Target, a RelE/StbE family mRNA interferase toxin from a Nostocales type II toxin-antitoxin system: MNKYKIEFSNAASKQLKKLPIKVRTRIQTKIDELADNPRPNGVVKLEDSDNGYRIRVGSYRVLYDIFDDVLLINVVRVGHHKEVYRDE

Starting minibinder, 66 residues: QSPEEREIDRIGDRAMDLAYRERKKYVKAMLRANGGTLSEADKDELDRVFDALFAKHAAREKRKAQ

The predicted pose of the binder on its target:
């Protein structure tokens, strides 16, 4: 199985930088694992999307695109779902 | 995990899913305009579009939970 390249949107990069180091490291490890296994157990394929997937890492979610034809994963967002109640 | 935390997760997951799904039409329009690729400017615009869509759907889902 070929290894996927991982890229990050500017938004995802900013979101990762805001996280405490322990949480960021845990999330980064899970993201790195996608290079070898882009659709791990527990992944959610987003309905009515061509390429969209979401994984859970504790209270955080990682939303990403998979482009199998060019072996690319693009991390779109990293977020905590309590953000729905924050103005920031 | 408390029942309140599960509801927050449900709202956030739903809003994220709806935002990502609605983003599709913007991606299609940009690909059509650019001949099948996304520029860095297009990617930045998609980031802004996603944030607006997430906020919209999160507000709708919070109202439904009341």
């Amino acid at each position: 199985m070929n290894k996927y390249k991982i890229e990050f949107s500017n938004a995802a990069s900013k979101q990762l930088k805001k996280l405490p180091i322990k949480v960021r490291t845990r999330i980064q490890t899970k993201i790195d694992e996608l290079a070898d296994n882009p659709r791990p157990n527990g992944v959610v394929k987003l309905e009515d999307s061509d390429n969209g997937y979401r994984i859970r890492v504790g209270s955080y979610r990682v939303l990403y695109d998979i482009f199998d034809d060019v072996l690319l994963i693009n991390v779109v967002r990293v977020g905590h779902h309590k953000e729905v109640y924050r103005d920031e | 995990q408390s029942p309140e935390e599960r509801e927050i997760d449900r709202i956030g997951d739903r809003a994220m899913d709806l935002a990502y799904r609605e983003r599709k039409k913007y991606v299609k329009a940009m690909l059509r305009a650019n001949g099948g690729t996304l520029s860095e400017a297009d990617k930045d615009e998609l980031d802004r579009v996603f944030d607006a869509l997430f906020a919209k759907h999160a507000a709708r889902e919070k109202r439904k939970a009341q």

The site centers on target strands carrying the basic Arg54, Arg56, Arg61 and Arg77 alongside hydrophobic Leu63. It extends to an acidic loop, Glu47 to Asp50, and a short helix, His81 to Tyr85. The binder lays two helices across this surface, pairing aspartates with the arginines and setting nonpolar side chains against target Leu63, Val84 and Tyr85.

All structures and binding effects here are computed, not measured. Each candidate is compared with the parent sequence, the best design up to that point.

## Lys62Phe

Lys62Phe reduces predicted binding. In the binder's second helix, lysine lies against target Val84 and Tyr85 and hydrogen-bonds to the Val84 backbone. Phenylalanine cannot make that bond and only grazes Tyr85, which probably explains the loss.

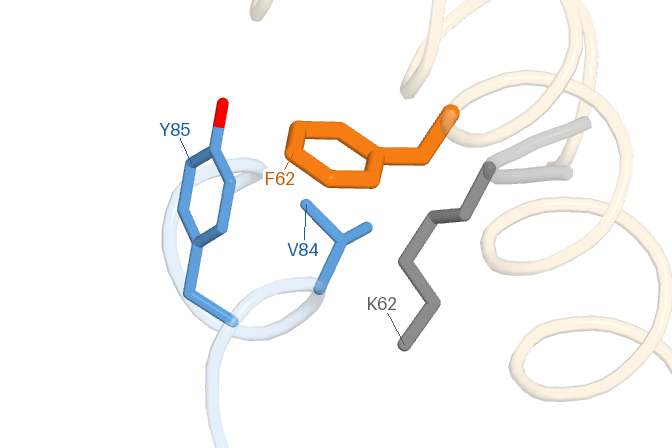
Lys62Phe beside target Val84 and Tyr85, with the old side chain gray, the new one orange and target residues blue. In every panel, a dashed line is a polar contact in that particular model; a bond that most other predictions lack is treated as absent in the text.

## Lys43Glu

The Lys43Glu candidate scores far below the parent sequence. Lys43, also in the second helix, has no stable target contact, and the variant cannot be placed reliably. The charge reversal may matter, but the contacts do not explain the result.

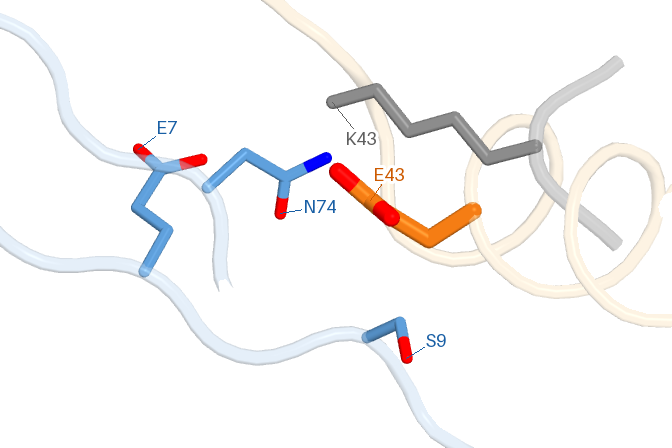
Lys43Glu with target Glu7, Ser9 and Asn74.

## Asp13Glu

With Asp13Glu, computed binding goes down sharply. This first-helix aspartate forms salt bridges with target Arg54 and Arg61. Glutamate keeps the charge but adds a methylene group, so its carboxylate may overshoot the position that suits both arginines. The variant's pose is too uncertain to confirm this.

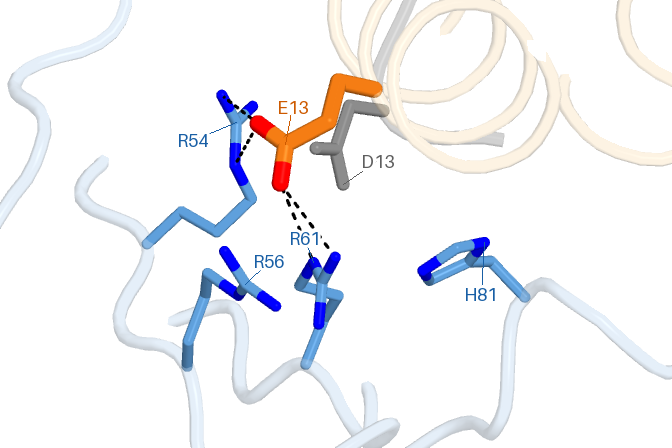
Asp13Glu with target Arg54, Arg56, Arg61 and His81.

## Ile8His

Ile8His scores below the parent sequence. Early in the first helix, isoleucine rests against target Lys82 and Tyr85. A flat imidazole ring may fit there less well, although the prediction gives no dependable view of its contacts.

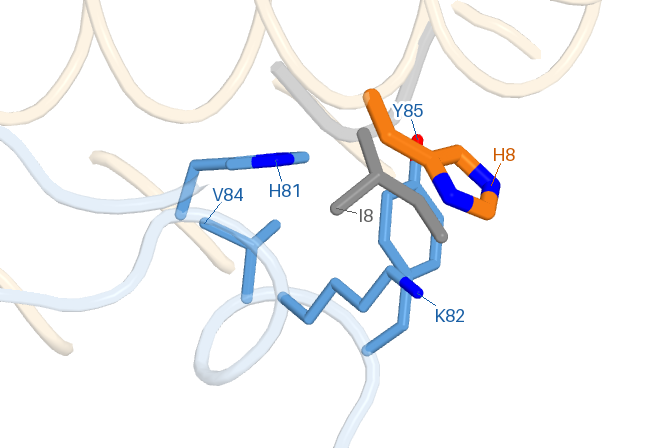
Ile8His with target His81, Lys82, Val84 and Tyr85.

## Asp13Lys

With Asp13Lys, predicted binding is greatly reduced. No trustworthy complex emerges, but lysine would forfeit the salt bridges and point a positive charge toward target Arg54 and Arg61. Together with the glutamate result, this suggests that both charge and length matter here.

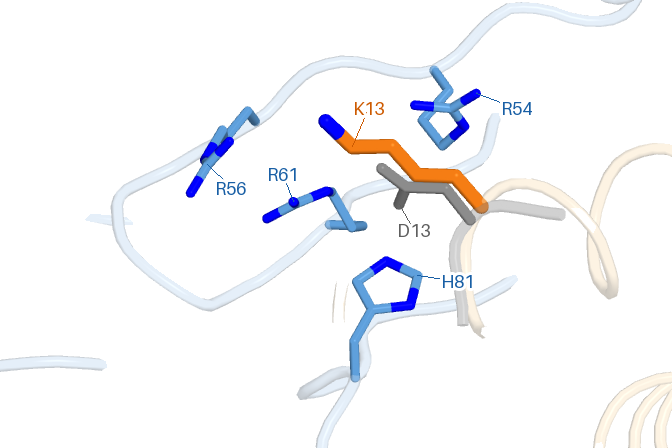
Asp13Lys, overlaid on the earlier design's pose, with target Arg54, Arg56, Arg61 and His81.

## Met16His

For Met16His, computed binding goes down. Methionine reaches from the middle of the first helix to target Arg61 and Leu63. The stiffer histidine may be unable to follow that surface, though its placement is unresolved.

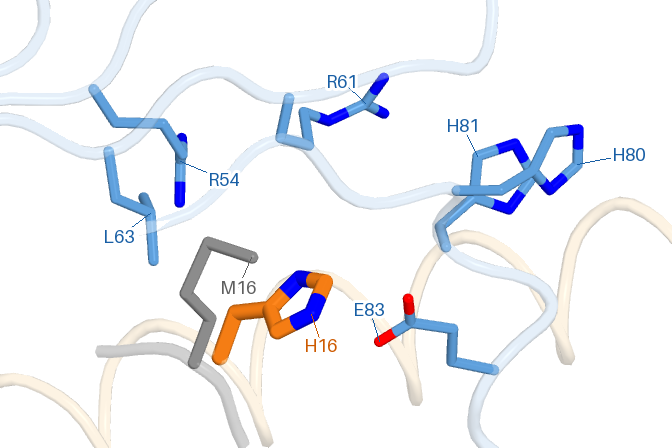
Met16His with target Arg54, Arg61, Leu63 and His81.

## Arg23Pro

Arg23Pro scores far below the parent sequence. The binder's arginine only brushes target Val76, so little direct contact is at stake, yet the variant has no reliable pose. Proline lacks the backbone amide hydrogen that a helix uses for hydrogen bonding, and it probably distorts the first helix.

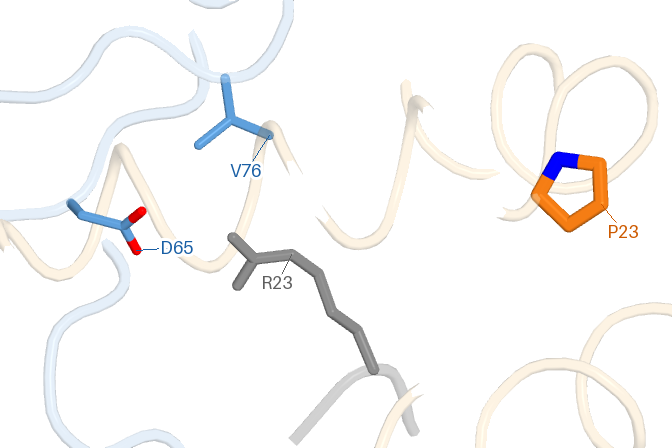
Arg23Pro, overlaid on the earlier design's pose, with target Asp65 and Val76.

## Ile8Phe

Ile8Phe brings computed binding down. How phenylalanine would meet target Lys82 and Tyr85 is unclear from the model. Since a nonpolar ring and a polar one both fall short of isoleucine, shape may count for more here than hydrophobicity.

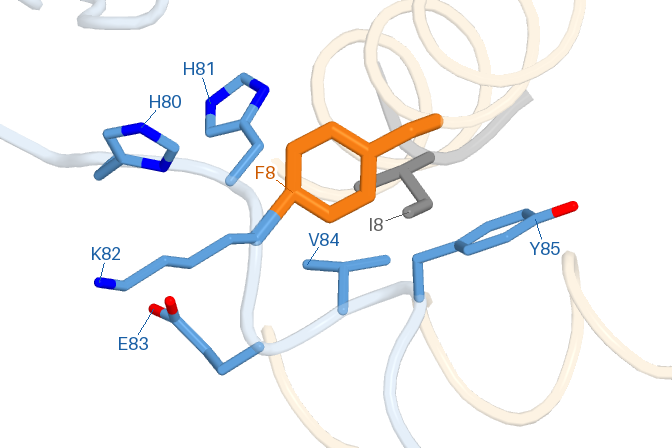
Ile8Phe with target His81, Lys82, Val84 and Tyr85.

## Asp47Gln

The substitution Asp47Gln strongly reduces predicted binding. From the second helix, aspartate hydrogen-bonds to the backbone of target Ala11 and forms a salt bridge with Arg77. Ala11 lies at the start of a target helix, where exposed amide groups suit a short, negative side chain. Longer, neutral glutamine plausibly loses that fit, but its contacts cannot be assigned.

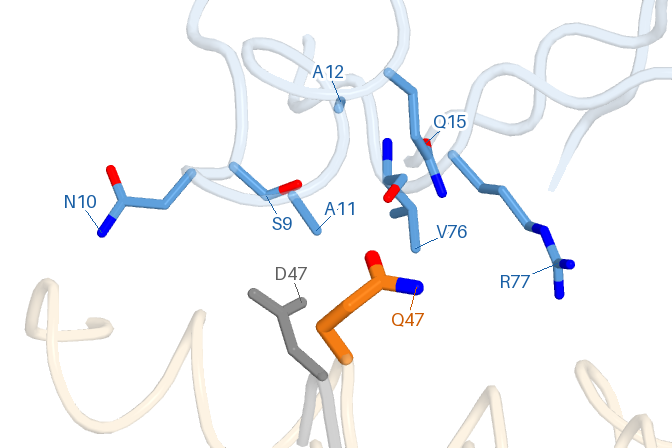
Asp47Gln with target Asn10, Ala11 and Arg77.

## Met16Glu

With Met16Glu, predicted binding is greatly improved, and this candidate becomes the parent sequence. Glutamate keeps methionine's packing against target Arg61 and Leu63 while adding salt bridges to Arg54 and Arg61. It appears to suit both sides of this spot, offering methylene groups to the leucine and a carboxylate to the arginines.

Elsewhere, binder Asp13 gains a salt bridge to target Arg56, and binder Arg14 gains one to target Glu47. The losses include the bridge from binder Asp47 to target Arg77 and the packing of binder Phe54 against target Val84, so a local change can shift contacts across the modelled interface.

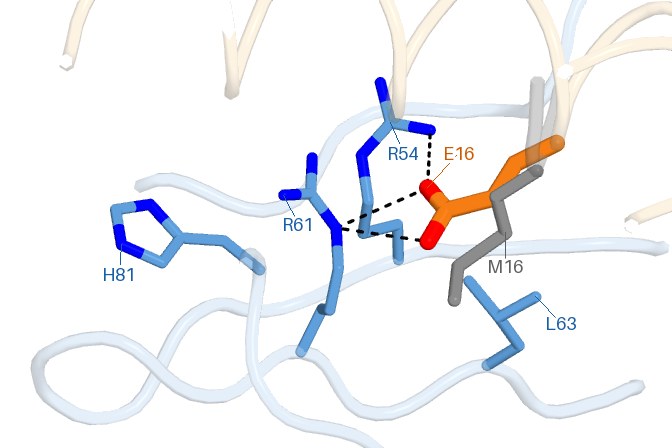
Met16Glu with target Arg54, Arg61, Leu63 and His81.

## Gly12Ser

Gly12Ser scores above the parent sequence and is carried forward with Glu16. Glycine, one helical turn before that glutamate, makes only faint contact with target Arg61 and Val84. Serine hydrogen-bonds to Arg61 and sits against target His81, apparently filling a small polar gap. In the second helix, binder Phe50 picks up target Val76, and binder Phe54 regains target Val84.

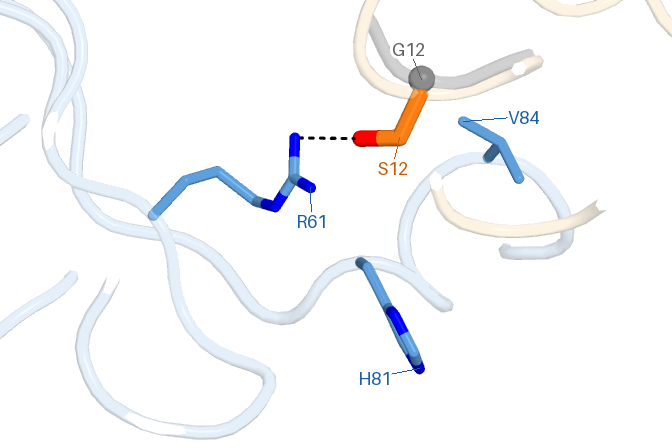
Gly12Ser with target Arg61, His81 and Val84.

## Lys24Arg

Lys24Arg leaves predicted binding essentially unchanged, so the parent sequence keeps lysine. This first-helix position faces the target's acidic loop, where either side chain hydrogen-bonds to the Asp48 backbone and forms a salt bridge with Asp50. Arginine adds packing against Asp50, while binder Asp9 loses its bridge to target Arg56. The shared positive charge seems to be what counts.

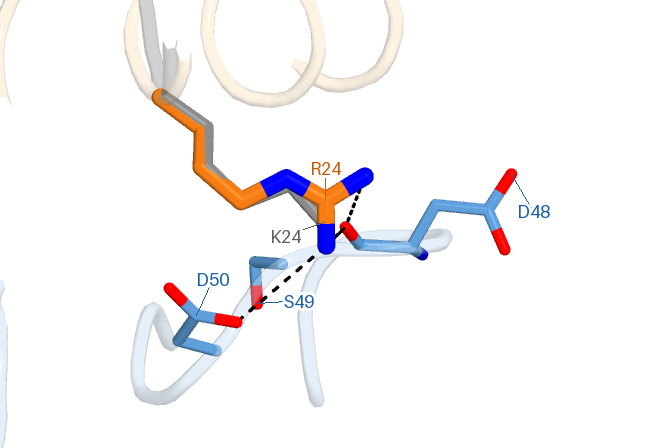
Lys24Arg with target Asp48, Ser49 and Asp50.

## Glu16Ala

With Glu16Ala, computed binding goes down steeply. Alanine still touches target Leu63 but gives up the salt bridges to Arg54 and Arg61 and the packing against Arg61. Nearby, binder Ser12 also loses its hydrogen bond to that arginine. This supports the view that glutamate's reach and charge drove the earlier gain.

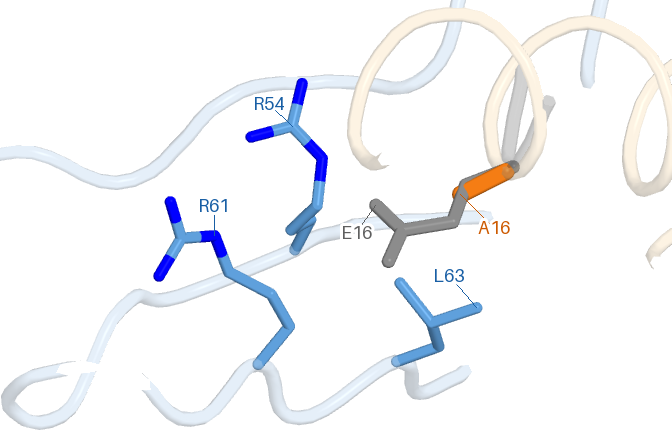
Glu16Ala with target Arg54, Arg61 and Leu63.

## Ile8Thr

The Ile8Thr candidate scores about level with the parent sequence and is not carried forward. Threonine preserves the packing that isoleucine now makes against target His81, Lys82 and Tyr85, and adds a hydrogen bond to Tyr85 with no clear benefit. Both side chains are compact and branch at the beta carbon, which may be why they are interchangeable.

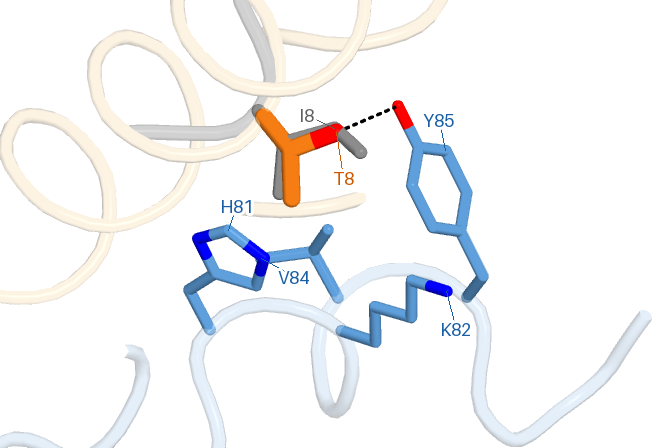
Ile8Thr with target His81, Lys82, Val84 and Tyr85.

## Ile8Gln

For Ile8Gln, predicted binding is strongly reduced. Glutamine loses target His81 and only skims Lys82 and Tyr85. Other contacts go too, including those of binder Asp9 with target Arg61 and binder Ile11 with target Val84. Because threonine is tolerated, the likely problem is glutamine's long, flexible shape rather than polarity alone.

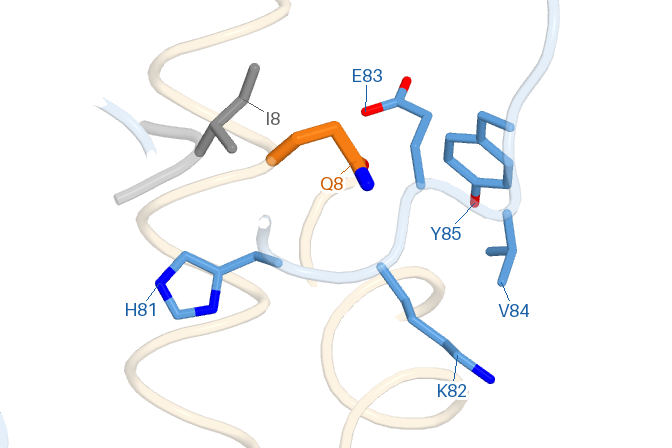
Ile8Gln with target His81, Lys82, Val84 and Tyr85.

## Glu16Pro

Glu16Pro scores far below the parent sequence. The complex cannot be modelled with confidence, but proline has no carboxylate for target Arg54 and Arg61. It probably also bends the first helix at the center of the interface.

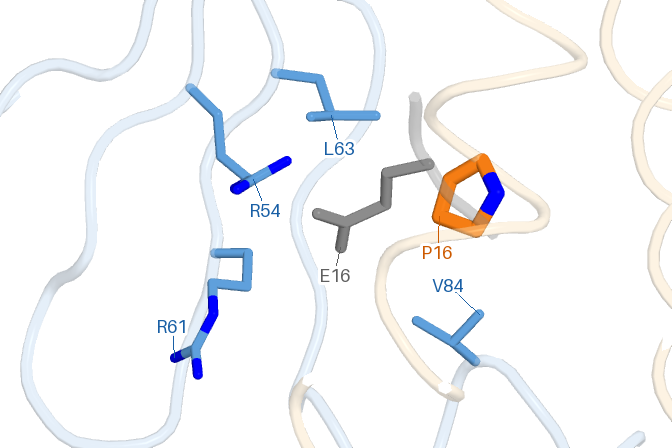
Glu16Pro with target Arg54, Arg61, Leu63 and Val84.

## The resulting design

The best design carries Gly12Ser/Met16Glu. Its predicted binding is greatly improved over the start, and its interface is modelled with confidence.

Final sequence: QSPEEREIDRISDRAEDLAYRERKKYVKAMLRANGGTLSEADKDELDRVFDALFAKHAAREKRKAQ

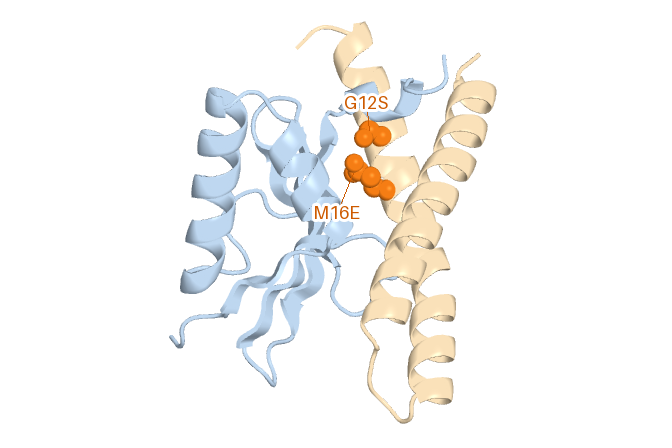
The whole final complex, with the target pale blue, the binder pale orange and the side chains of binder Ser12 and Glu16 as orange spheres.

## What this target wants

The predictions favor an acidic stripe on the binder's first helix, where Asp9, Asp13 and Glu16 meet target Arg54, Arg56 and Arg61. Among the residues tried, position 13 prefers short aspartate, position 16 prefers glutamate, which also packs against target Leu63, and position 12 does better with a hydrogen-bonding serine than with glycine.

Around this center, they favor a compact, beta-branched residue at binder position 8, lysine or arginine at 24 facing the acidic loop, aspartate at 47 for the backbone of target Ala11, and lysine at 62 for the backbone of target Val84. Binder Tyr20, Phe50 and Phe54 supply aromatic packing, although no substitution tests them.

The predictions disfavor proline in the first helix, rings or glutamine at position 8, a longer or positive side chain at 13, loss of the acid at 16 or 47, phenylalanine at 62 and, for reasons the contacts do not show, glutamate at 43.